Q: The target is methyltransferase type 11 from Methanobacterium, possibly one domain of it: MFENRKLKKIKKLNKKAAKPEFKSDEILKSLKLHENDRIADIGCGGGYFTFKFSKNVGKNGIVYAVDMELECLDYVKDEAQKQGIKNIETVLAEDGSLELENGLSLVFLRNVFHHIEDPVNYFKHLKQFLAPDGRIVIIDYKKTKKINFVNLFGHYTPEDEILSVMENSGYLLSEKFNFLSSQSFILFKNE

The starting antibody Fv, with heavy (HC) and light (LC) chains each numbered sequentially: VH: EVKLEESGGGLVQPGGSMKLSCVASGITLSDYFMSWVRQSPEKGLEWVAEIFTKSHDYATHYAASVKGRFTISRDDSKSSVYLQMNNLRPEDTGIYYCTTWKREEPGIEYWGQGTSLTVSS VL: DIVLTQSPASLAVSLGQRATISCRASESVPNYPPFSSNWFQQRPGQPPKLLIYATSKLASGVPARFSGSGSGTDFSLNIHPMEEDDTAMYFCQQEYGKYTTFGGGTKLEIK

Folding the sequences together gives this model.
Amino acid sequence: MFENRKLKKIKKLNKKAAKPEFKSDEILKSLKLHENDRIADIGCGGGYFTFKFSKNVGKNGIVYAVDMELECLDYVKDEAQKQGIKNIETVLAEDGSLELENGLSLVFLRNVFHHIEDPVNYFKHLKQFLAPDGRIVIIDYKKTKKINFVNLFGHYTPEDEILSVMENSGYLLSEKFNFLSSQSFILFKNE
Amino acid sequence: EVKLEESGGGLVQPGGSMKLSCVASGITLSDYFMSWVRQSPEKGLEWVAEIFTKSHDYATHYAASVKGRFTISRDDSKSSVYLQMNNLRPEDTGIYYCTTWKREEPGIEYWGQGTSLTVSS
Amino acid sequence: DIVLTQSPASLAVSLGQRATISCRASESVPNYPPFSSNWFQQRPGQPPKLLIYATSKLASGVPARFSGSGSGTDFSLNIHPMEEDDTAMYFCQQEYGKYTTFGGGTKLEIK
């Protein structure tokens, strides 16, 4: 009974991520992934982007699926095994710290930034795990004039706040994409 | 020096069973994904089965042509991989190779010399 | 299953010249992203040996006269200059998910 309810919740997360308005294929194309990329998918949920990254980087790349919820990580691990995927590793994110493997070429944070309590220190800490040419990708909801869950519960981050935090954390704006109507999509690199 | 040595092949009648073994030396087998690949003149190279490492809960996968008839297994303490083949068919005839791979060495793939299986009445 | 079609089936090349072998994946390949190929060499009486992985990377111990390229569904193996020891069968492979498939092979020999 609890297993069925948890599974339904995880499938709902993936179904939501797959909605056309979130333009997942356009996001992936914009990232210009390489076959040997080493990617951390922070806040991976049910692994919607994790599995897409896995396919894009191929057998010789690797994707770290990072989440605070063990049920999500168990789902991702089980699905990877069912699909015969060798290049996904799960990482449990503990409160107050994040331990990743070194040499990451891309760190992907979709709908996560607004949950980070001390973001400047968070992103300063992340620098140690990045390869010299590593990138940070931030996608998060913008405030809109429409009545919706995001605006009512404060699950958004103003774009200028993202830019300020990342600058103060020692990152440079690399690229900003405007094709998402309700979300910011910004790439950063090490200074 | 790394060696993979297959054994257990031979002549068997259709409907029969056979168990292949692959013994590895010169590597720590528990670090490797292991596969069986077969080769015949008619079908060329065909992937047959795969077994993952302990950290992936020894997950197994099979080609559609052998699923339900073949079982791959491993015993890392004996540096061995096995292929149990049941209800054999003439189209299972070929040379069976065991192969290894791990992510830390992506440009290295070890293959055994193969063991021959003939399924014929 | 992804079908890999190699061409030509047989190729004779003079010493010192270039040999090119093509591999094409079927249109039933999933819409995702970079489809990569591996290449194997099989000399008479020997098991297959990995030559190229991830489309263009040389396997351990493989000389630089071998090269691989390609994108999408079209891949190629190049050998230049051709040497006598390159007489062998050559196979392309794809490892998309758990369903590995091989091309039908190309016999390469000295003209």
């Amino acid at each position: 009974m609890f297993e069925n309810r948890k599974l339904k919740k995880i499938k709902k997360l993936n179904k939501k991520a797959a909605k056309p308005e979130f333009k997942s294929d356009e996001i992936l194309k914009s990232l210009k992934l390489h076959e040997n990329d080493r990617i951390a998918d922070i806040g991976c949920g049910g692994g919607y982007f994790t599995f897409k990254f896995s396919k894009n980087v191929g057998k010789n790349g690797i994707v770290y699926a990072v989440d605070m919820e063990l049920e999500c990580l168990d789902y991702v691990k089980d699905e990877a095994q069912k699909q015969g995927i060798k290049n996904i590793e799960t990482v449990l994110a503990e409160d107050g710290s994040l331990e990743l493997e070194n040499g990451l070429s891309l760190v992907f944070l979709r709908n996560v930034f607004h949950h980070i309590e001390d973001p400047v220190n968070y992103f300063k800490h992340l620098k140690q795990f990045l390869a010299p040419d590593g990138r940070i990708v931030i996608i998060d909801y913008k405030k809109t004039k429409k009545i919706n869950f995001v605006n009512l519960f404060g699950h958004y981050t103003p774009e200028d706040e993202i830019l300020s935090v990342m600058e103060n954390s020692g990152y440079l704006l690399s690229e900003k994409f405007n094709f998402l109507s309700s979300q910011s999509f910004i790439l950063f690199k090490n200074e | 020096e790394v060696k993979l040595e297959e054994s257990g092949g031979g002549l068997v009648q259709p409907g029969g069973s056979m168990k292949l073994s692959c013994v590895a030396s010169g590597i720590t087998l528990s670090d490797y994904f292991m596969s069986w690949v077969r080769q015949s003149p008619e079908k060329g190279l065909e992937w047959v089965a795969e077994i993952f490492t302990k950290s992936h809960d020894y997950a197994t996968h099979y080609a559609a042509s052998v699923k339900g008839r073949f079982t791959i297994s491993r015993d890392d303490s004996k540096s061995s991989v096995y292929l149990q083949m049941n209800n054999l068919r003439p189209e299972d005839t070929g040379i069976y190779y065991c192969t290894t791979w791990k992510r830390e060495e992506p440009g290295i793939e070890y293959w055994g010399q193969g063991t021959s299986l003939t399924v014929s009445s | 299953d992804i079908v890999l079609t190699q061409s030509p089936a047989s190729l004779a090349v003079s010493l010192g010249q270039r040999a090119t072998i093509s591999c094409r994946a079927s249109e039933s390949v999933p819409n995702y992203p970079p489809f990569s190929s591996n290449w194997f060499q099989q000399r008479p009486g020997q098991p297959p040996k990995l030559l190229i992985y991830a489309t263009s990377k040389l396997a351990s111990g493989v000389p630089a006269r071998f090269s691989g390229s390609g994108s999408g569904t079209d891949f190629s193996l190049n050998i230049h200059p051709m040497e006598e020891d390159d007489t062998a069968m050559y196979f392309c492979q794809q490892e998309y998910g758990k369903y590995t498939t091989f091309g039908g092979g190309t016999k390469l020999e000295i003209k």

A: All structures and outcomes here are computed predictions, not assay measurements.

Q: Is HC p.Ser55Met/HC p.Pro106Leu/LC p.Tyr96Phe an upgrade over the starting design, our first reference?

A: No, it's a predicted downgrade. In CDR-H2, Ser55 grazes target Lys77, whereas methionine lies against target Glu89. Leucine in CDR-H3 fits closer to target Asn60, and either CDR-L3 ring rests on target Lys55. However, HC Arg103 loses its hydrogen bond to the target's Lys86 backbone, which may outweigh the added packing.

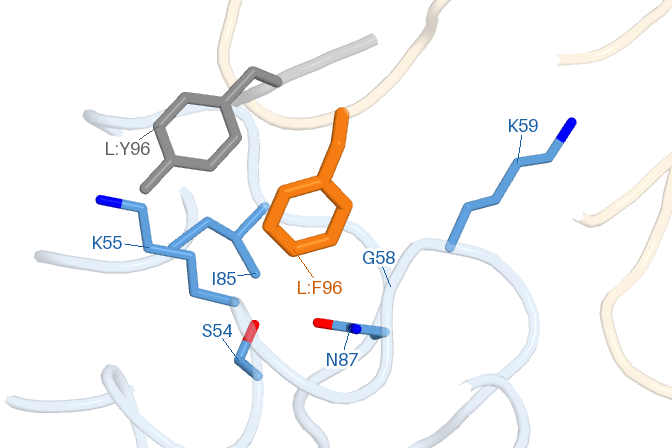
LC p.Tyr96Phe near target Lys55 and Lys59, with the old side chain gray, the new one orange and target residues blue. Dashes in these pictures mark polar contacts in a single prediction; the text counts only contacts that most of the models share.

Q: Is the HC p.Glu50Ile/LC p.Tyr53Trp variant a poorer binder than the reference?

A: Yes, a far poorer predicted binder, with no reliable pose. Glu50 in CDR-H2 forms a salt bridge with target Lys86, which isoleucine cannot do. Tryptophan also adds bulk where framework Tyr53 meets target Asn60. Either change could be responsible.

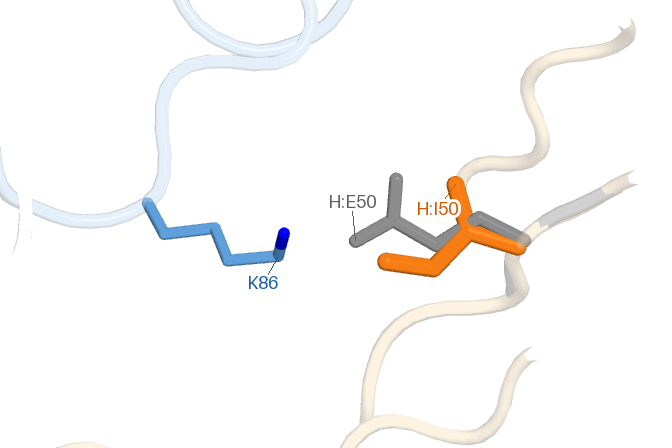
HC p.Glu50Ile laid onto the reference pose, beside target Lys86.

Q: Does binding rise after HC p.Phe33Met/LC p.Tyr96Phe?

A: No, predicted binding falls sharply, and placement becomes uncertain. Phe33 in CDR-H1 lies against target Lys86, and Tyr96 against target Lys55. The LC mutation retained its contact in the first trial, so suspicion leans toward replacing the HC ring with flexible methionine.

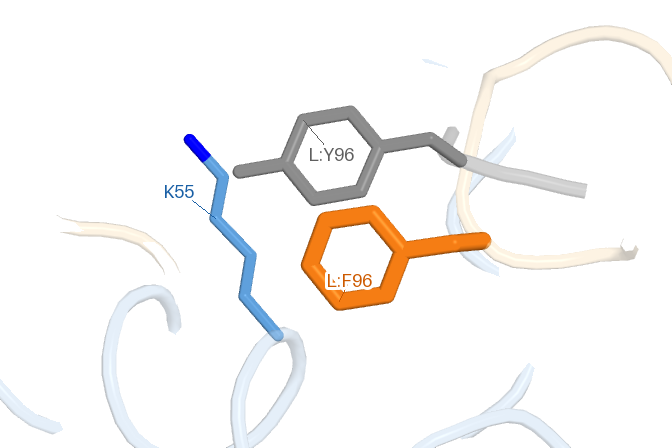
LC p.Tyr96Phe beside target Lys55.

Q: Is HC p.Phe52Arg/HC p.Pro106Asp an upgrade?

A: No, it's a large predicted downgrade, without a dependable pose. Phe52 in CDR-H2 covers the target loop from Gly84 to Lys86, where arginine would bring positive charge near a lysine. Pro106 only brushes target Asn60, but losing its rigidity might also unsettle CDR-H3.

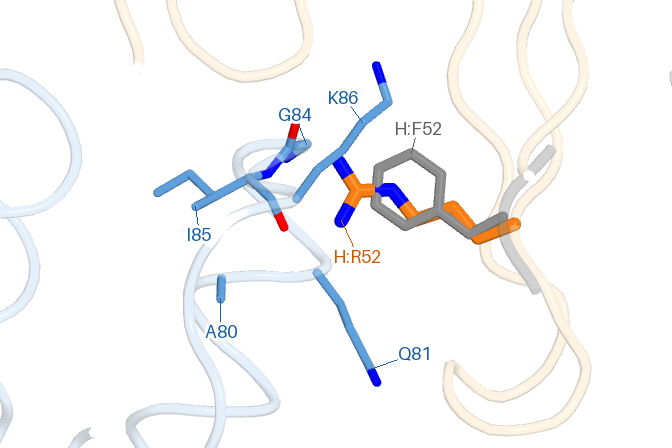
HC p.Phe52Arg laid onto the reference pose, near target Gly84, Ile85 and Lys86.

Q: Is the HC p.Phe33Tyr/HC p.Arg103Ser variant a poorer binder?

A: Yes, far poorer in the prediction, which finds no convincing pose. Arg103 in CDR-H3 hydrogen-bonds to the backbone of target Gly61 and Lys86 and leans on target Ile62 and Asn87. Serine is probably too short to do this. Tyrosine adds a hydroxyl to the ring beside target Lys86, with no separable effect.

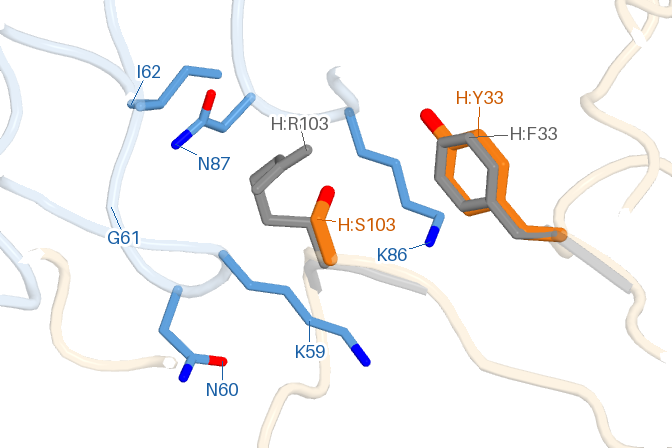
HC p.Phe33Tyr/HC p.Arg103Ser laid onto the reference pose, near target Gly61, Ile62, Lys86 and Asn87.

Q: Does binding rise after HC p.Trp101Asp/LC p.Pro33Gln/LC p.Gly97Ser?

A: No, it is predicted to fall steeply, leaving the pose unresolved. Trp101 in CDR-H3 offers target Lys59 a broad surface that aspartate lacks. Pro33 in CDR-L1 meets target Asn56, and Gly97 in CDR-L3 skims target Gly84. Replacing these two could also reshape their loops.

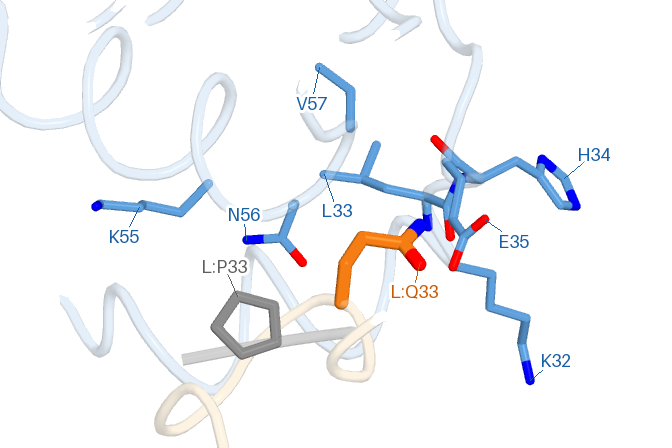
LC p.Pro33Gln laid onto the reference pose, near target Lys55 and Asn56.

Q: Is LC p.Asn31Asp/LC p.Ser36Glu/LC p.Lys98Ala an upgrade?

A: Yes, it's a predicted upgrade and becomes the reference. In CDR-L1, Asn31 has no steady contact, while aspartate just reaches target Lys55. Ser36 only grazes target Glu35. Glutamate sits near that like charge, but gains a salt bridge to target Lys59 and a hydrogen bond to target Asn60. In CDR-L3, alanine keeps the lysine's contact with target Gly84 and adds a backbone-to-backbone hydrogen bond. Together, the mutations plausibly suit this lysine-rich surface by making the binder more negative.

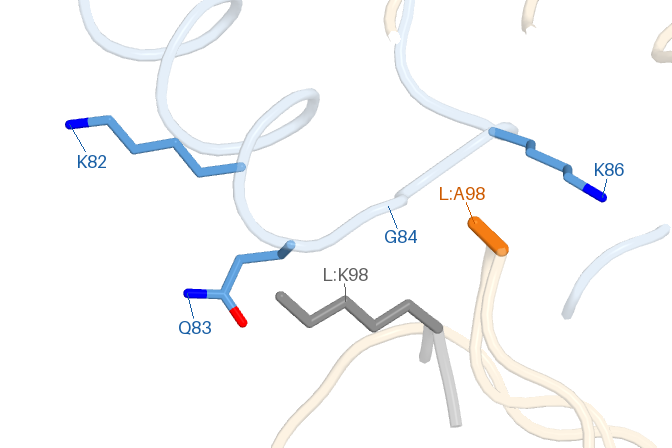
LC p.Lys98Ala near target Gln83, Gly84 and Lys86.

Q: Is the HC p.Trp101Glu/LC p.Glu36Tyr variant a poorer binder than this new reference?

A: Yes, a much poorer predicted binder, and the pose shifts. HC Glu101 replaces tryptophan's packing with salt bridges to target Lys59 and Lys86. LC Tyr36 gives up glutamate's bonds to target Lys59 and Asn60, instead touching target Glu35, Asn56 and Gly58 and hydrogen-bonding to the Asn56 backbone. HC Arg103 loses its bonds to the target backbone and approaches the like-charged target Arg38. The new salt bridges apparently cannot compensate.

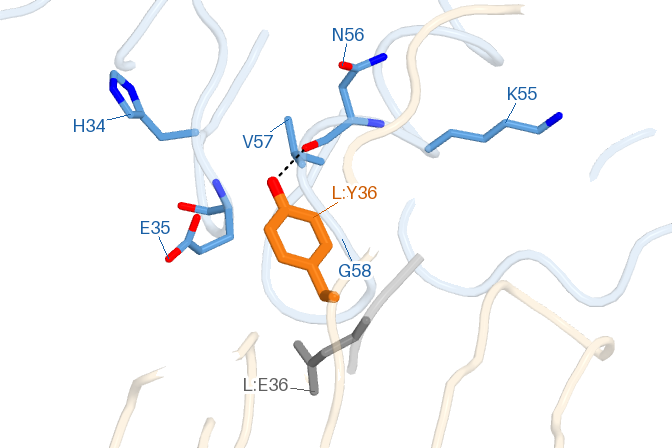
LC p.Glu36Tyr near target Glu35, Asn56 and Gly58, with the old binder laid onto the new pose.

Q: Does binding rise after HC p.Ser55Phe/HC p.Trp101Asp/LC p.Tyr99Ser?

A: No, computed binding drops heavily, with no trustworthy pose. Ser55 lightly contacts target Lys77 and Glu89, where phenylalanine may crowd, and Tyr99 in CDR-L3 just brushes target Gln83. Trading the Trp101 ring on target Lys59 for an acid is a recurring suspect, though never tested alone.

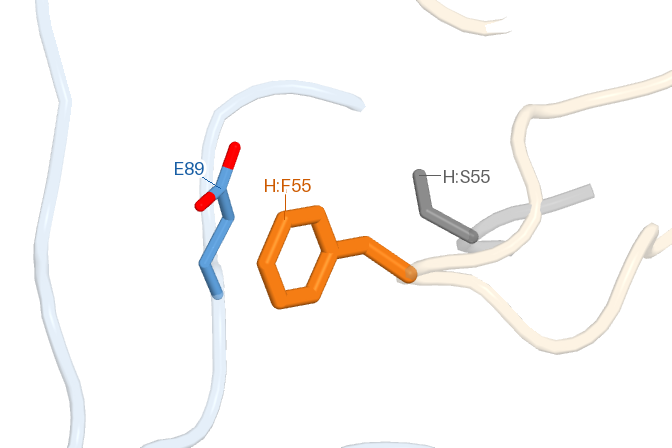
HC p.Ser55Phe beside target Glu89.

Q: Is LC p.Tyr32Ile/LC p.Pro33Ala an upgrade?

A: Yes, it's a predicted upgrade and is carried forward. In the current reference, CDR-L1 Tyr32 rests against target Phe51, Gln83 and Ile85, while isoleucine retains only Gln83. Pro33 sits against target Gln83 and Ile85, while alanine merely skims those and target Lys55. The thinner contacts don't explain the gain.

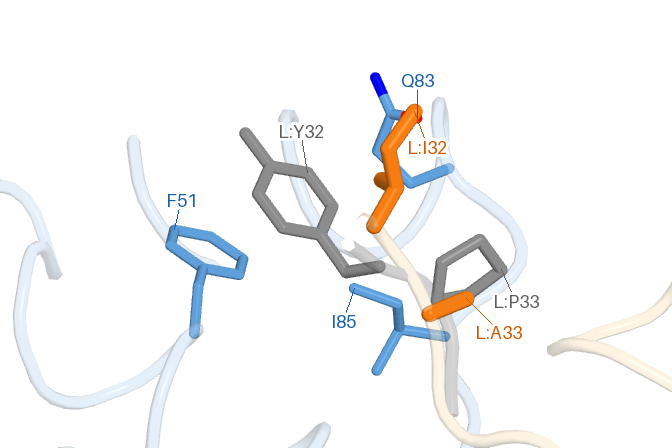
LC p.Tyr32Ile/LC p.Pro33Ala near target Phe51, Gln83 and Ile85.

Q: Is the HC p.Thr53Ile/HC p.His56Gln/LC p.Tyr99Ile variant a poorer binder?

A: No, it is a better predicted binder and becomes the reference. In CDR-H2, glutamine keeps histidine's hydrogen bonds to target Gln81 and Glu89 and adds bonds to the backbone of target Lys86 and Ile88. Its flexible amide seems suited to this junction of loop and strand. Ile53 grazes target Glu89, where threonine has no steady contact, and LC Ile99 drops tyrosine's faint contact with target Lys82 and Gln83.

Nearby, HC Trp101 gains contact with target Lys86. HC Arg103 trades its bond to target Gly61 for one to target Asn60 and forms a salt bridge with target Glu89. No single mutation can take the credit.

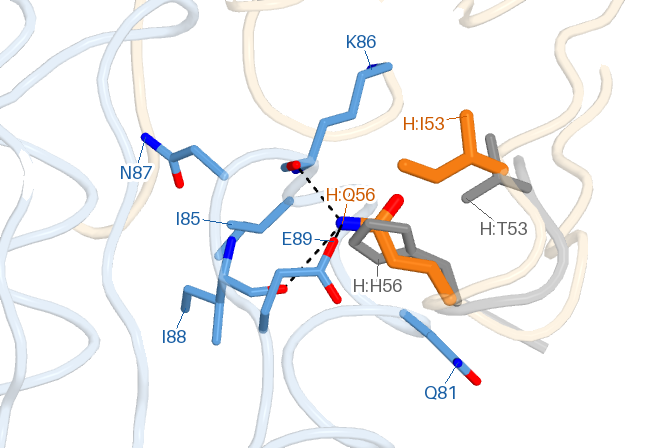
HC p.Thr53Ile/HC p.His56Gln near target Gln81, Lys86, Ile88 and Glu89.

Q: Does binding rise after HC p.Arg103Met/LC p.Ala33Gln/LC p.Lys57Phe?

A: No, predicted binding falls a long way, and no firm pose emerges. Methionine cannot reproduce arginine's salt bridge to target Glu89 or its side-chain hydrogen bonding. Phenylalanine removes the salt bridge from CDR-L2 Lys57 to target Glu35, and glutamine may crowd target Ile85 where Ala33 fits.

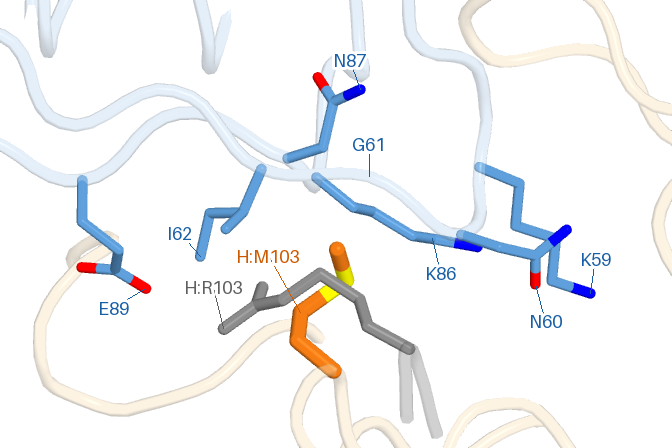
HC p.Arg103Met near target Asn60, Lys86 and Glu89.

Q: Is HC p.Phe33Asp/LC p.Ile32Met/LC p.Glu95Tyr an upgrade?

A: No, it's a severe predicted downgrade, with uncertain placement. Aspartate removes the ring against target Lys86, and tyrosine cannot keep the salt bridge from CDR-L3 Glu95 to target Lys59. Ile32 only brushes target Lys55, Gln83 and Ile85, so the other two mutations seem likelier causes.

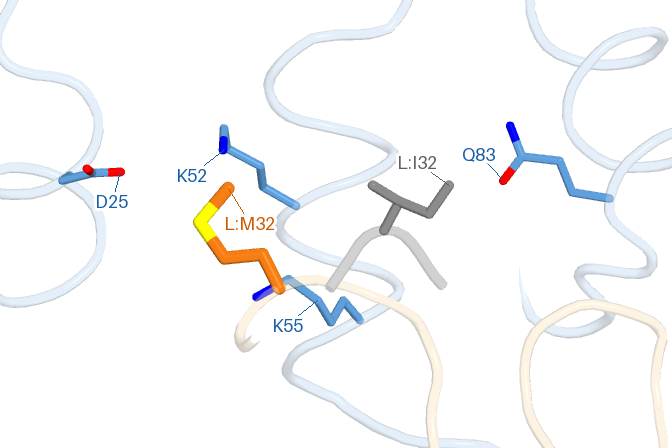
LC p.Ile32Met laid onto the reference pose, near target Lys55 and Gln83.

Q: Is the HC p.Ser55Ala/HC p.Pro106Leu/LC p.Pro34Met variant a poorer binder?

A: Yes, far poorer as modelled. Alanine still touches target Glu89 but loses serine's hydrogen bond to it. Leucine, like Pro106, meets target Asn60. In CDR-L1, Pro34 nestles against target Lys55 and Ile85, whereas methionine only skims target Ser54, Gly58, Ile85 and Asn87. HC Gln56 also loses its bonds to target Lys86 and Glu89, suggesting that the surrounding network loosens.

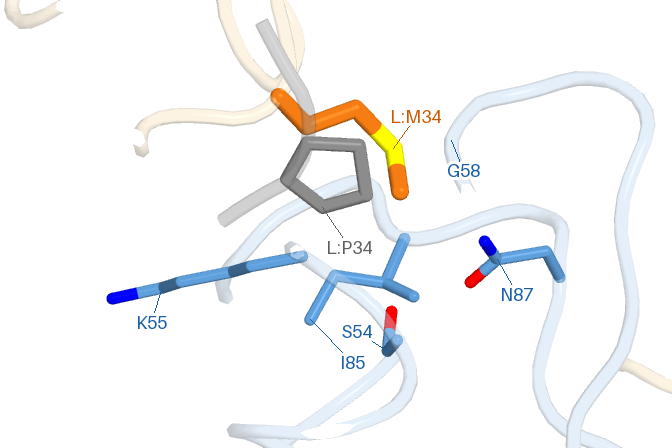
LC p.Pro34Met near target Lys55, Gly58 and Ile85.

Q: Which design is best overall?

A: The one combining HC p.Thr53Ile/HC p.His56Gln with LC p.Asn31Asp/LC p.Tyr32Ile/LC p.Pro33Ala/LC p.Ser36Glu/LC p.Lys98Ala/LC p.Tyr99Ile. It is predicted to bind far better than the start, with a confidently modelled interface.

Its sequence: VH: EVKLEESGGGLVQPGGSMKLSCVASGITLSDYFMSWVRQSPEKGLEWVAEIFIKSQDYATHYAASVKGRFTISRDDSKSSVYLQMNNLRPEDTGIYYCTTWKREEPGIEYWGQGTSLTVSS VL: DIVLTQSPASLAVSLGQRATISCRASESVPDIAPFESNWFQQRPGQPPKLLIYATSKLASGVPARFSGSGSGTDFSLNIHPMEEDDTAMYFCQQEYGAITTFGGGTKLEIK

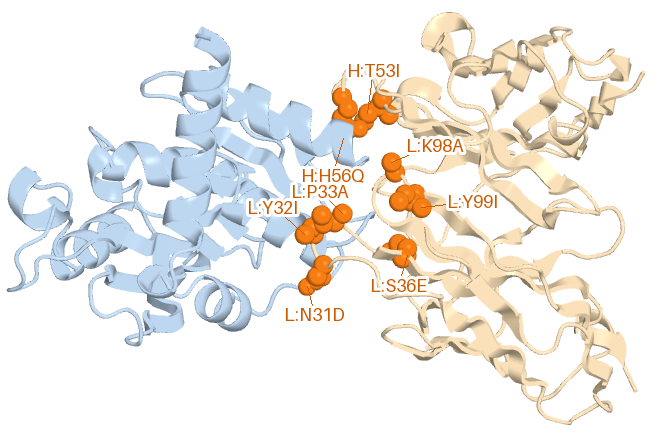
The final complex, with the target pale blue, the binder pale orange and side chains that differ from the start as orange spheres.

Q: What does this target want from a binder?

A: The predictions favor meeting its lysines with both acids and aromatic rings. Target Lys86 pairs with HC Glu50 and lies against HC Phe33, Phe52 and Trp101. Target Lys59 pairs with LC Glu95 and contacts HC Trp101 and LC Glu36. LC Asp31 and HC Asp57 form salt bridges with target Lys55 and Lys77, respectively.

They also favor hydrogen bonding around target Glu89 and the neighboring backbone, supplied by HC Ser55, Gln56 and Arg103, and a positive partner, LC Lys57, for target Glu35. Compact side chains appear to suit LC positions 33 and 34 beside target Ile85, and LC position 98 beside the target's Gln83 backbone.

Although every mutation is tested in combination, the predictions argue against swapping the central HC rings for charged or flexible residues, removing HC Arg103 or established salt bridges, enlarging HC Ser55, or replacing HC Pro106.